# Antibody recognition of a helix-and-strand surface on YajD

The surface considered here belongs to YajD, a putative HNH nuclease, and combines two charged helices with a nonpolar strand and a flexible C-terminal tail. The binder was an antibody Fv, whose VH and VL domains each covered part of it. The structures and outcomes described below were all computed; no experiment has yet tested them. Residues are numbered sequentially along each chain.

Target sequence: MPTINKPKRKKPKTNNQYDSERRRIYNSERWRSLRLRKFAANPLCEVCEEKGLTVPAEDIHHIKSFMGTDDRVTRNQLAYDMENLMSLCKRCHQIEHNKL

Starting Fv: VH: EVQLQESGPSLVKPSQTLSLTCSVTGDSRKRTAVSWIRKFPGNKLEYMGYIFYNGYENYHPSLKSRISITRDTSKNQYYLQLNSVTTEDTATYYCASGFLKVWGAGTTVTVSS VL: DIVLTQSPATLSVTPGDSVSLSCRASQSIDKDLHWYQQKSHESPRLLIKYASTLESGIPSRFSGSGSGTDFTLSINSVETEDFGMYFCQQDYNSTQTFGGGTKLEIK

Structure prediction before any mutation:
């Protein structure tokens, strides 16, 4: 049985709200359009470029997590801000994922 | 051409926060990463983490709970904070740019009562 | 963490000798291996990047080779200014690590 309660709950229900908000952003047309524009602007892994390497980007990473706030207005501002995006190769993006 | 200089206290008491500054000169572009590295007594080097020009941060997992690397782009300065230090944090601290391409002179920090 | 093991720990030589220093990685790091020299009271200096590329301004008697897990720094005809510590470093992932170093000293 899903633990869906009145607004509120953490761990089981915060995880559901957490996942739902992430999916809302990543499934949005606004995100898909922004992601394509970021790839066009920075087609190479930005970390690898600073190292002097030419490596294609495969993922777009949010520099400051938009899930670090409960305010939906602030969350959208962070999620859809081109200046809060970074183009990364798979290796660099996987390392970011393992930081936590 | 690019030069880095570390500054900060040479002595810090246990349980305090170590705060260091890296001043960068001679780089007119602004798209670099600044890393912090430390060298322990006994010649062991440890990579601590970096900050990219756009604010993207990356830390060594062993330090993640205690470390903060920040920047002030208007002053071209980069900052290291290491919380809750112990005598095991006694080391020479370096900043470096371009992913360890150019190193500062280093500053020695002793953690002692 | 990717562990880099350098050997030997100390290498005693006479100027004019040719030497090789070893760095072994605990997993493949492709060619993401770099060599630094550190003399007493100095900052580390980059010698070789990406296993085999000589950094600008470094004498041609230094060379590097290897890929995957086994890497070698070679010094052809050691000069007196070459004595000091040598470190390998990997940046294959964000948990960049250094080897323990090899001390090159005069016999």
């Amino acid at each position: 049985m899903p633990t869906i309660n009145k607004p509120k709950r953490k761990k089981p229900k915060t995880n559901n709200q957490y996942d739902s908000e992430r999916r809302r952003i990543y499934n949005s047309e606004r995100w898909r359009s922004l992601r394509l524009r970021k790839f066009a602007a920075n087609p190479l892994c930005e970390v690898c470029e600073e190292k002097g390497l030419t490596v294609p980007a495969e993922d777009i990473h949010h520099i400051k997590s938009f899930m670090g706030t409960d305010d939906r207005v602030t969350r959208n501002q962070l999620a859809y801000d081109m200046e809060n995006l970074m183009s990364l190769c798979k290796r660099c993006h996987q390392i970011e994922h393992n930081k936590l | 051409e690019v030069q880095l200089q570390e500054s900060g206290p040479s002595l810090v008491k246990p349980s305090q926060t170590l705060s260091l500054t890296c001043s960068v000169t001679g780089d007119s572009r602004k798209r670099t990463a600044v890393s912090w590295i430390r060298k322990f007594p006994g010649n062991k080097l440890e990579y601590m983490g970096y900050i990219f020009y756009n604010g993207y941060e990356n830390y060594h997992p062993s330090l993640k709970s205690r470390i903060s690397i920040t920047r002030d782009t208007s002053k071209n300065q980069y900052y290291l904070q290491l919380n809750s230090v112990t005598t095991e944090d006694t080391a020479t601290y370096y900043c470096a740019s371009g992913f360890l391409k150019v190193w500062g002179a280093g500053t020695t920090v002793t953690v002692s009562s | 963490d990717i562990v880099l093991t350098q050997s030997p720990a100390t290498l005693s030589v006479t100027p004019g000798d040719s030497v090789s220093l070893s760095c072994r990685a605990s997993q493949s790091i492709d060619k993401d291996l770099h060599w630094y020299q550190q003399k007493s009271h100095e900052s580390p200096r980059l010698l070789i990047k990406y296993a085999s590329t000589l950094e600008s301004g470094i004498p041609s008697r230094f060379s590097g080779s290897g890929s995957g897990t086994d890497f070698t720094l070679s010094i052809n005809s050691v000069e007196t200014e070459d004595f000091g510590m040598y470190f390998c470093q990997q940046d294959y992932n964000s948990t960049q690590t250094f080897g323990g170093g090899t001390k090159l000293e005069i016999k």

On the target, one helix offered E46, V47, E50 and K51, and the other R91, I95 and E96; H61 and M86 lay on strands, with I63 in a nearby loop. In the starting model, VH R31 paired with E46, VH Y56 reached H61, M86 and E96, and VH F99 covered V47, E50 and K51. VL D30 and D32 faced R91, VL D91 paired with K51, and VL Y50 contacted K51 and L53.

## 1. VH N54D + VH Y56E + VL Y92N

This variant changed two CDR-H2 residues and one in CDR-L3, and is judged a predicted loser for binding the target, by a large margin. The starting design was retained. N54 had touched I63, Y56 had hydrogen-bonded to E96, and Y92 had lain against R91. The variant gave no reliable pose, but an acid at VH 56 would probably be repelled by E96.

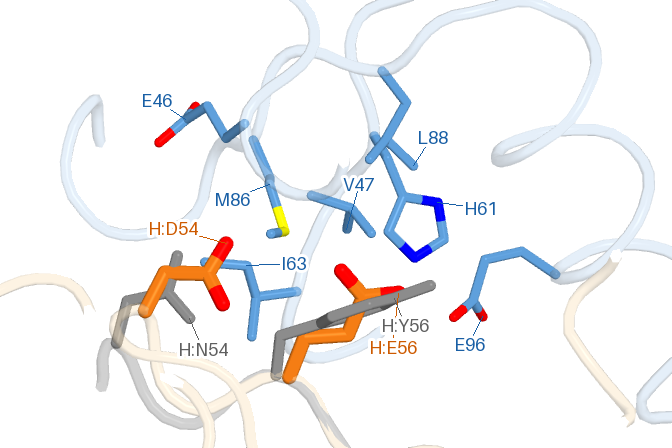
VH Y56E and N54D laid onto the earlier design's pose, near target E46, I63, M86 and E96; old side chains are gray, new ones orange and target residues blue. Each close-up shows one of several predicted models, with close polar atoms joined by dashes; the description keeps to bonds found in a majority of the models.

## 2. VH F52L + VH Y56S + VL Y50R

What these substitutions in CDR-H2 and CDR-L2 did to predicted binding was weaken it greatly, so they were dropped. F52 had covered E46, E50 and M86, while the Y50 side chain had hydrogen-bonded to the K51 backbone. The new contacts could not be modelled reliably. Arginine at VL 50 probably met like charge at K51.

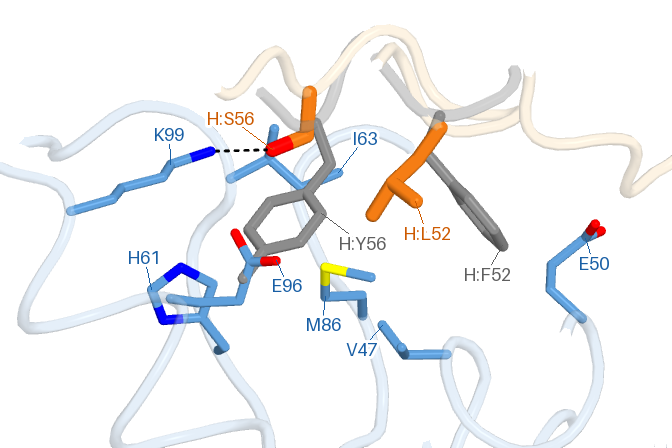
VH Y56S and F52L near target E50, H61, M86 and E96.

## 3. VH T32S + VH Y56L + VL D30E

Predicted binding to the target was examined for this variant of CDR-H1, CDR-H2 and CDR-L1, and the result was parity with the best design so far, which stayed in place. S32 lost the hydrogen bond from T32 to E50, and L56 lost the one from Y56 to E96 but still touched M86 and E96 and gained I63. E30 kept the salt bridge to R91. The nonpolar contacts of leucine may have offset part of the lost polar bonding.

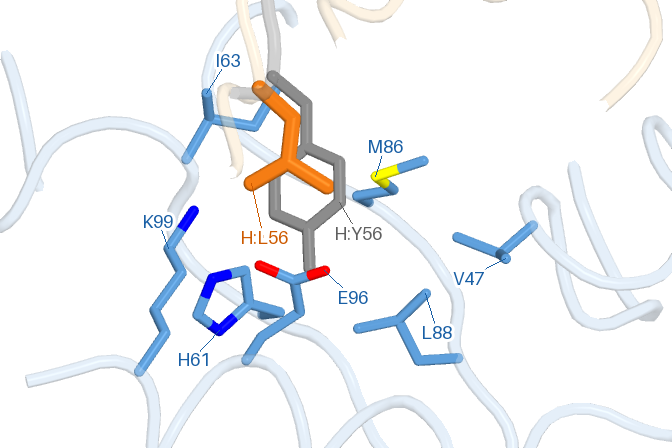
VH Y56L near target H61, I63, M86 and E96.

## 4. VL D32E + VL E55M + VL D91E

With these substitutions in CDR-L1, CDR-L2 and CDR-L3, predicted binding went up plainly, and the variant became the best design so far. E32 preserved the salt bridge to R91, and E91 preserved the one to K51 while adding side-chain contact. The backbone hydrogen bond from VL 91 to K51 disappeared, as did the Y50 side-chain bond to the K51 backbone. Position 55 touched nothing before or after. Charge was conserved where it mattered, but the contacts do not account for the gain.

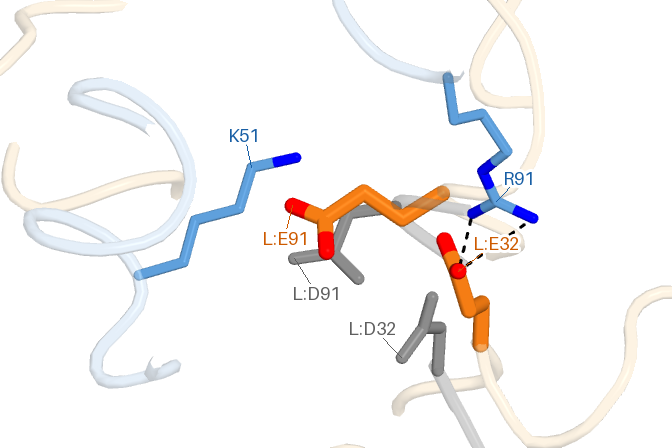
VL D91E and D32E near target K51 and R91.

## 5. VH R31N + VH N54T + VH Y56L + VL E91Y

This variant altered CDR-H1, CDR-H2 and CDR-L3, and is judged a strong predicted loser for binding the target; it was not carried forward. By this stage R31 only grazed E50, as N31 did. T54 kept I63 and added M86, whereas L56 lost the hydrogen bond to E96. Y91 still touched K51 and hydrogen-bonded to it through its backbone, but the salt bridge was gone. Losing the acid opposite K51 was a likely contributor, although the whole pose also moved.

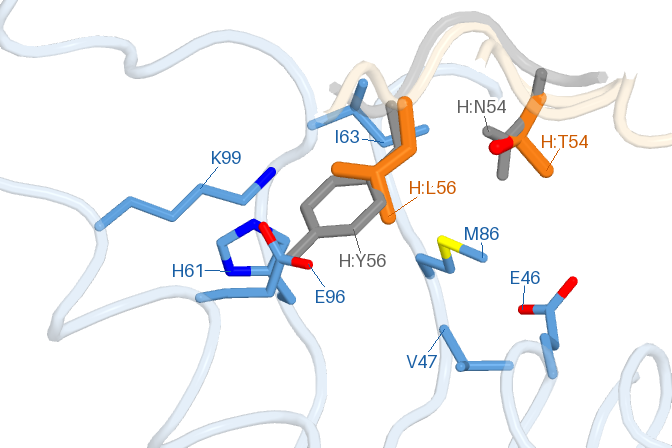
VH Y56L and N54T near target I63, M86 and E96.

## 6. VH T32S + VH N54Q + VH Y56M + VL S94G

What these substitutions in CDR-H1, CDR-H2 and CDR-L3 did to predicted binding was leave it about as it was, and the best design so far was kept. Q54 exchanged contact with I63 for M86 and a hydrogen bond to E46. M56 touched I63, M86 and E96 without the former hydrogen bond to E96. S32 lost its bond to E50, and G94, like S94, made only slight contact. The new polar contact at E46 may have balanced some of these losses in a shifted pose.

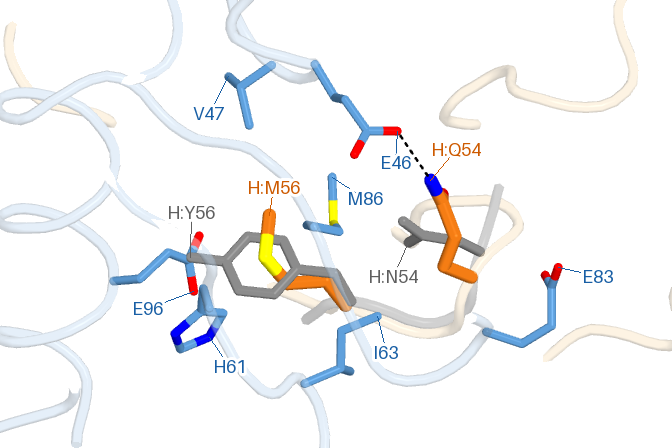
VH Y56M and N54Q near target E46, I63, M86 and E96.

## 7. VH Y50W + VH F52L + VH N54K + VL E32F

Predicted binding to the target was examined for this variant of CDR-H2 and CDR-L1, and the result was a plain gain over the best design so far, which it replaced. W50 covered V47, which Y50 had scarcely reached. L52 kept E50 and M86 but gave up E46 and V47. K54 formed a salt bridge with E46, hydrogen-bonded to the L85 backbone and touched I63 and M86, despite like charge at nearby K38. F32 exchanged the salt bridge to R91 for aromatic contact. Opposite charge at E46 plausibly helped, though no single substitution was isolated.

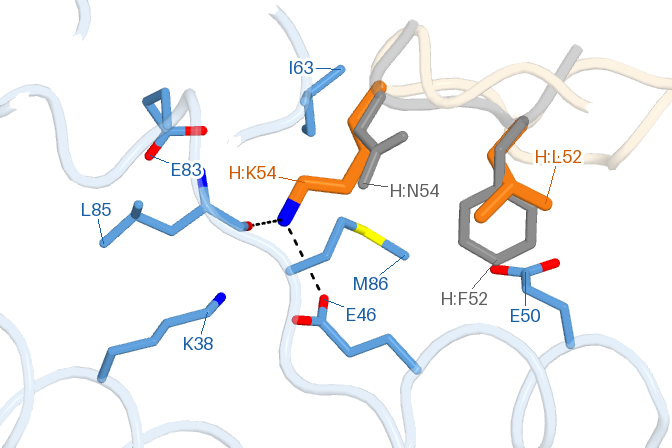
VH N54K and F52L near target K38, E46, L85 and M86.

## 8. VL N93I + VL S94F

With these two CDR-L3 substitutions, predicted binding went down sharply, and the variant was set aside. N93 had touched L100; I93 only brushed R91 and I95. F94 gained V47, C92, I95 and E96, where S94 had made little contact. Meanwhile VH W50 lost V47, and VH L52 and K54 lost M86. The bulk of phenylalanine may have disturbed the VH side of the interface, outweighing its own contacts.

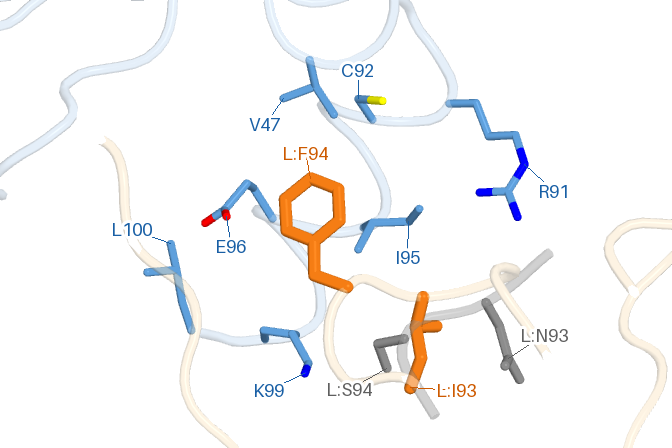
VL S94F and N93I near target V47, I95, E96 and L100.

## 9. VL E91D + VL T95S

This CDR-L3 variant is judged a predicted winner for binding the target, by a plain margin, and it became the best design so far. D91 kept both the salt bridge to K51 and the backbone hydrogen bond to R91, though with less side-chain contact on K51. The Y50 side chain regained its bond to the K51 backbone. Position 95 made no steady contact in either design. The shorter acid may have suited this arrangement better, but T95S was changed alongside it.

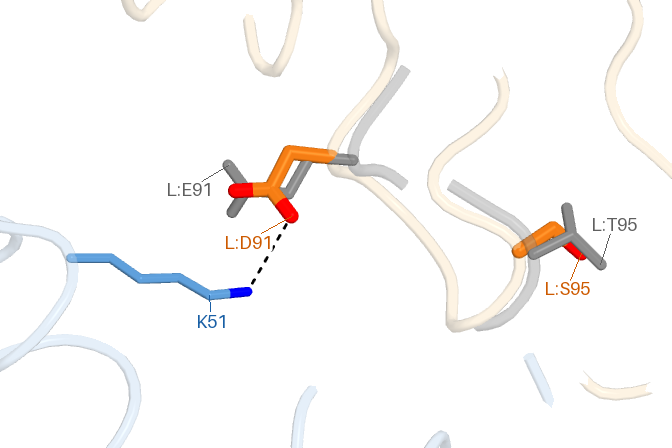
VL E91D and T95S near target K51.

## 10. VH L52I + VH Y56L + VL F32W + VL Y50W

What these substitutions in CDR-H2, CDR-L1 and CDR-L2 did to predicted binding was weaken it greatly, and the previous design stood. I52 still met E50 and M86, and W32 still met R91. L56 retained M86 and E96 but lost V47, H61, I63 and the hydrogen bond to E96. W50 in VL touched L53 and V55 but lost the bond to the K51 backbone. The missing polar contacts probably contributed.

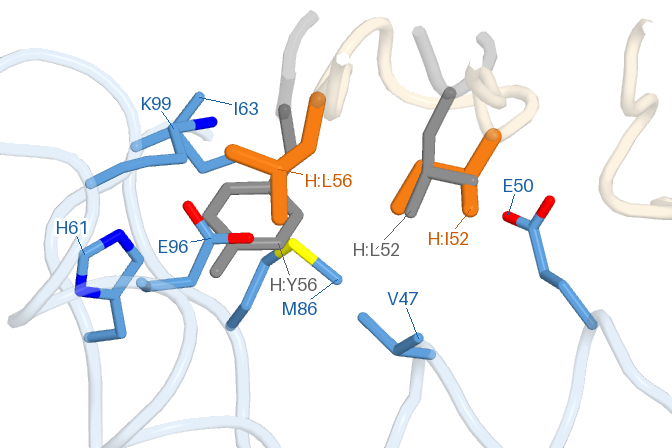
VH Y56L and L52I near target V47, E50, M86 and E96.

## 11. VL F32I + VL Y92R + VL N93G

Predicted binding to the target was examined for this variant of CDR-L1 and CDR-L3, and the result was a plain loss relative to the best design so far, which was retained. I32 no longer touched R91, and G93 no longer reached L100. R92 kept the backbone hydrogen bond and side-chain contact to R91, but placed like charge beside it. That repulsion is a reasonable partial explanation.

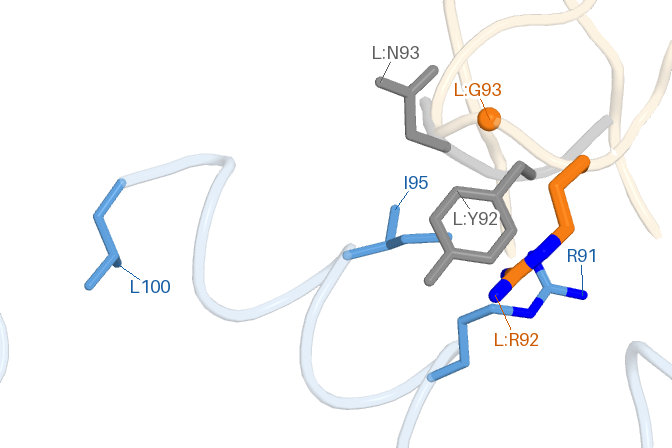
VL Y92R and N93G near target R91, I95 and L100.

## 12. VH K54S + VL K31L + VL F32Y + VL Y92I

With these substitutions in CDR-H2, CDR-L1 and CDR-L3, predicted binding went down sharply, and none was carried forward. K54 had paired with E46, while F32 and Y92 had lain against R91; K31 had no steady contact. The variant's own pose was too uncertain to read. Serine is neutral and could not replace the lysine salt bridge.

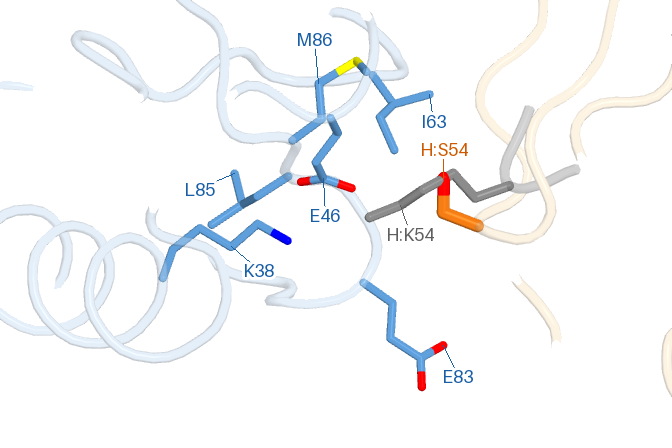
VH K54S near target E46, I63, L85 and M86.

## 13. VH K54F + VH Y56L + VL N93R

This variant of CDR-H2 and CDR-L3 is judged a predicted loser for binding the target, again by a large margin, and the best design so far was unchanged. The substitutions replaced K54 at E46, Y56 at E96 and N93 at L100, with no dependable new pose. Phenylalanine offered nonpolar surface but no charge for E46, which may have contributed.

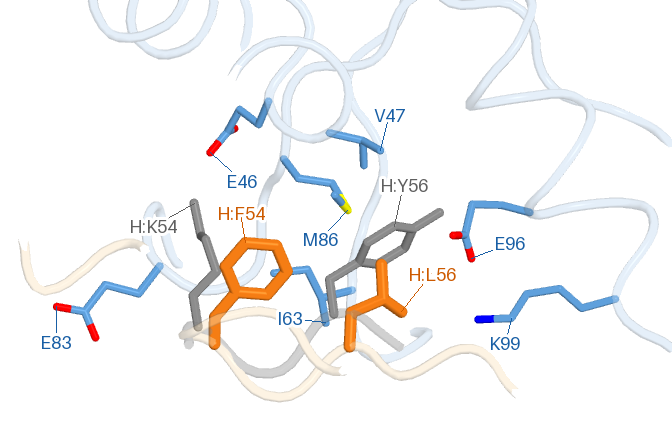
VH Y56L and K54F near target E46, I63, M86 and E96.

## 14. VH G55I + VL K31I + VL Y50L + VL N93L

What these substitutions in CDR-H2 and all three VL loops did to predicted binding was weaken it greatly; they were discarded. G55 had only grazed I63, K31 had made no steady contact, and N93 had touched L100. Y50 had bonded to the K51 backbone, which a leucine side chain cannot do. No trustworthy pose showed what replaced these contacts.

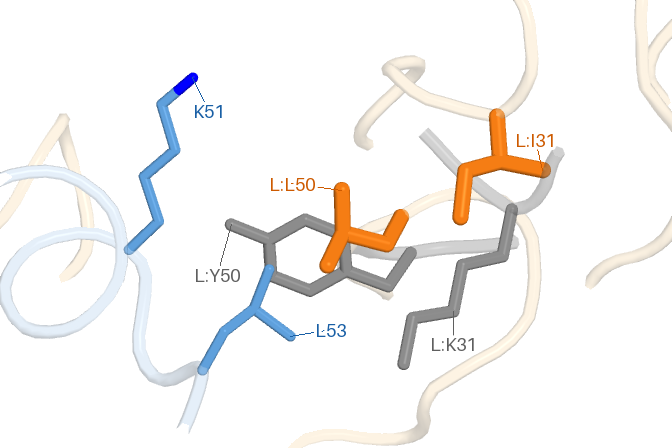
VL Y50L and K31I near target K51 and L53.

## 15. VH G55M + VH N58E + VL F32Y + VL Y92D

Predicted binding to the target was examined for this variant of CDR-H2, CDR-L1 and CDR-L3, and the result was a large loss relative to the best design so far, which remained in use. G55 and N58 had been marginal, near I63 and I95, while F32 and Y92 had both covered R91. D92 brought opposite charge towards R91, yet the variant still fell. Without a reliable pose, the cause stays open.

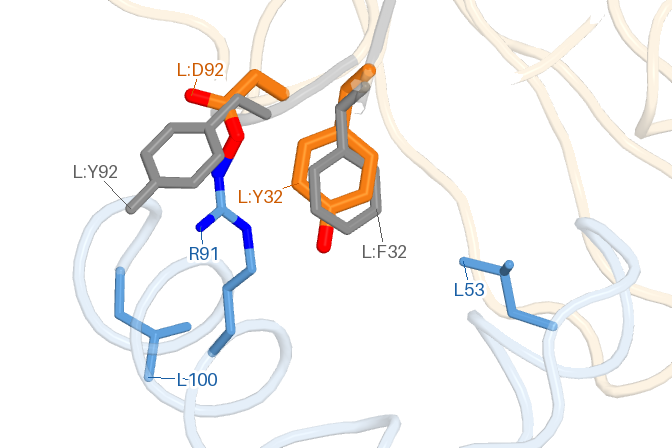
VL Y92D and F32Y near target L53, R91 and L100.

## 16. VH W50Y + VL I29V + VL F32D + VL S94L

With these substitutions in CDR-H2, CDR-L1 and CDR-L3, predicted binding went down sharply, and the variant was rejected. Two of them restored the starting residues, Y50 in VH and D32 in VL. W50 had covered V47 and F32 had covered R91; I29 had no steady contact and S94 very little. The new pose was unreliable, but the smaller tyrosine probably offered V47 less nonpolar surface.

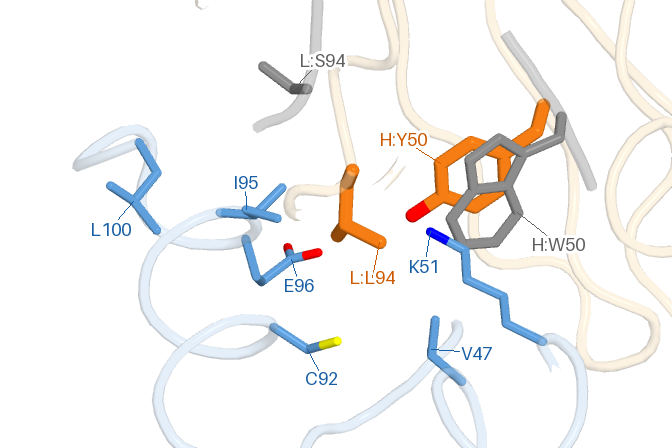
VL S94L and VH W50Y laid onto the earlier design's pose, near target V47, I95, E96 and L100.

## 17. VH Y56L + VL Y92R

This pair in CDR-H2 and CDR-L3 is judged a strong predicted loser for binding the target, and the best design so far was kept. L56 held I63, M86 and E96 but lost V47, H61 and the hydrogen bond to E96. R92 retained contact with R91 at the cost of like charge, and the VL Y50 bond to the K51 backbone was lost. Fewer polar contacts and added repulsion together offer a plausible account.

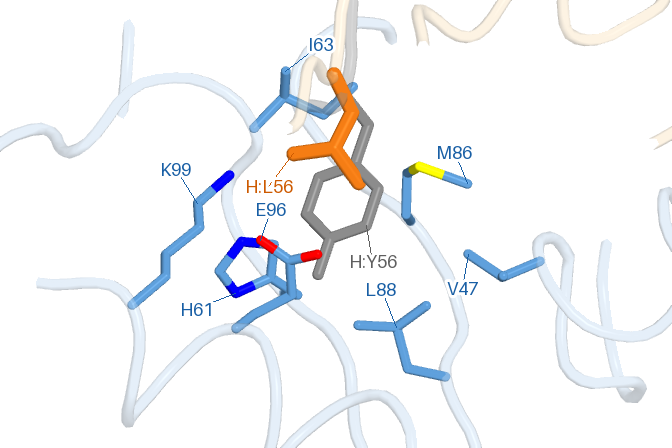
VH Y56L near target V47, H61, M86 and E96.

## 18. VH K54Y + VH Y56W + VH F99L + VL Y92D

What these substitutions in CDR-H2, CDR-H3 and CDR-L3 did to predicted binding was weaken it greatly, so they were not adopted. They replaced K54 at E46, Y56 at E96, F99 at E50 and K51, and Y92 at R91. The resulting pose was unreliable. Tyrosine at VH 54 again lacked the positive charge that had paired with E46.

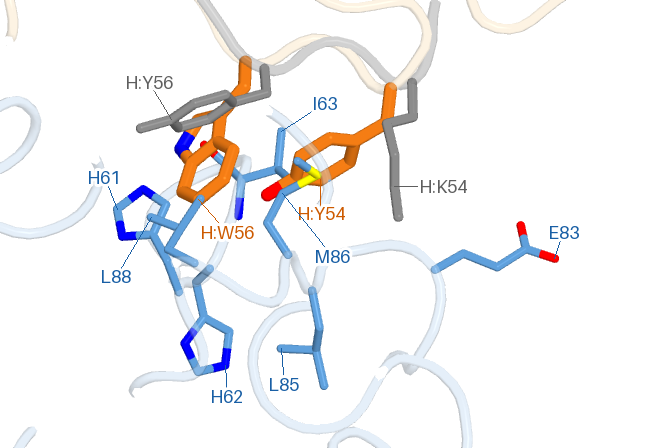
VH Y56W and K54Y laid onto the earlier design's pose, near target H61, I63, L85 and M86.

## What this surface wanted from a binder

The best design overall was the one reached with VL E91D + T95S, predicted to bind far better than the start. It differed from the starting Fv by VH Y50W, F52L and N54K, and by VL D32F, E55M and T95S.

Final Fv: VH: EVQLQESGPSLVKPSQTLSLTCSVTGDSRKRTAVSWIRKFPGNKLEYMGWILYKGYENYHPSLKSRISITRDTSKNQYYLQLNSVTTEDTATYYCASGFLKVWGAGTTVTVSS VL: DIVLTQSPATLSVTPGDSVSLSCRASQSIDKFLHWYQQKSHESPRLLIKYASTLMSGIPSRFSGSGSGTDFTLSINSVETEDFGMYFCQQDYNSSQTFGGGTKLEIK

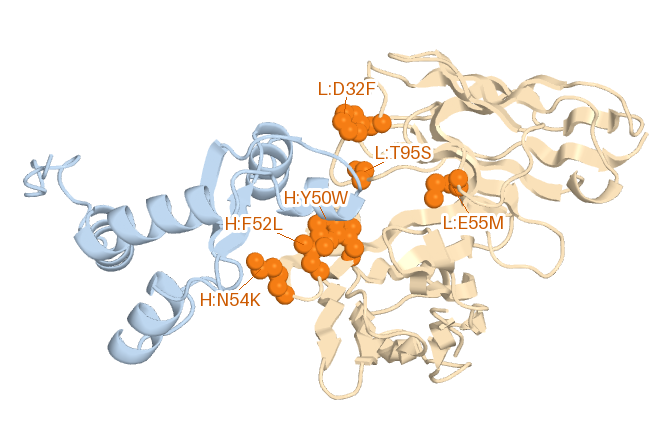
The whole final complex, with the target in pale blue, the binder in pale orange and side chains that differ from the start as orange spheres.

The predictions favored a lysine at VH 54, facing E46; neutral or acidic replacements never improved on the design they were tried in, though glutamine held level before lysine was introduced. They favored tyrosine at VH 56, which joined nonpolar contact to a hydrogen bond with E96. Leucine and methionine there each reached parity once, early on, but every later leucine variant fell. Tryptophan at VH 50 suited V47, and leucine at VH 52 suited M86, although leucine had also appeared in a failed early combination.

On the VL side, position 91 called for an acid opposite K51, and position 50 for tyrosine, which also bonded to the K51 backbone. Around R91, phenylalanine at VL 32 and tyrosine at VL 92 were favored; arginine at VL 92 brought like charge and fell both times. Asparagine at VL 93 and a small residue at VL 94 were the safer choices, since larger replacements accompanied losses. These lessons remain tentative, because substitutions were always made together and no position was tested alone.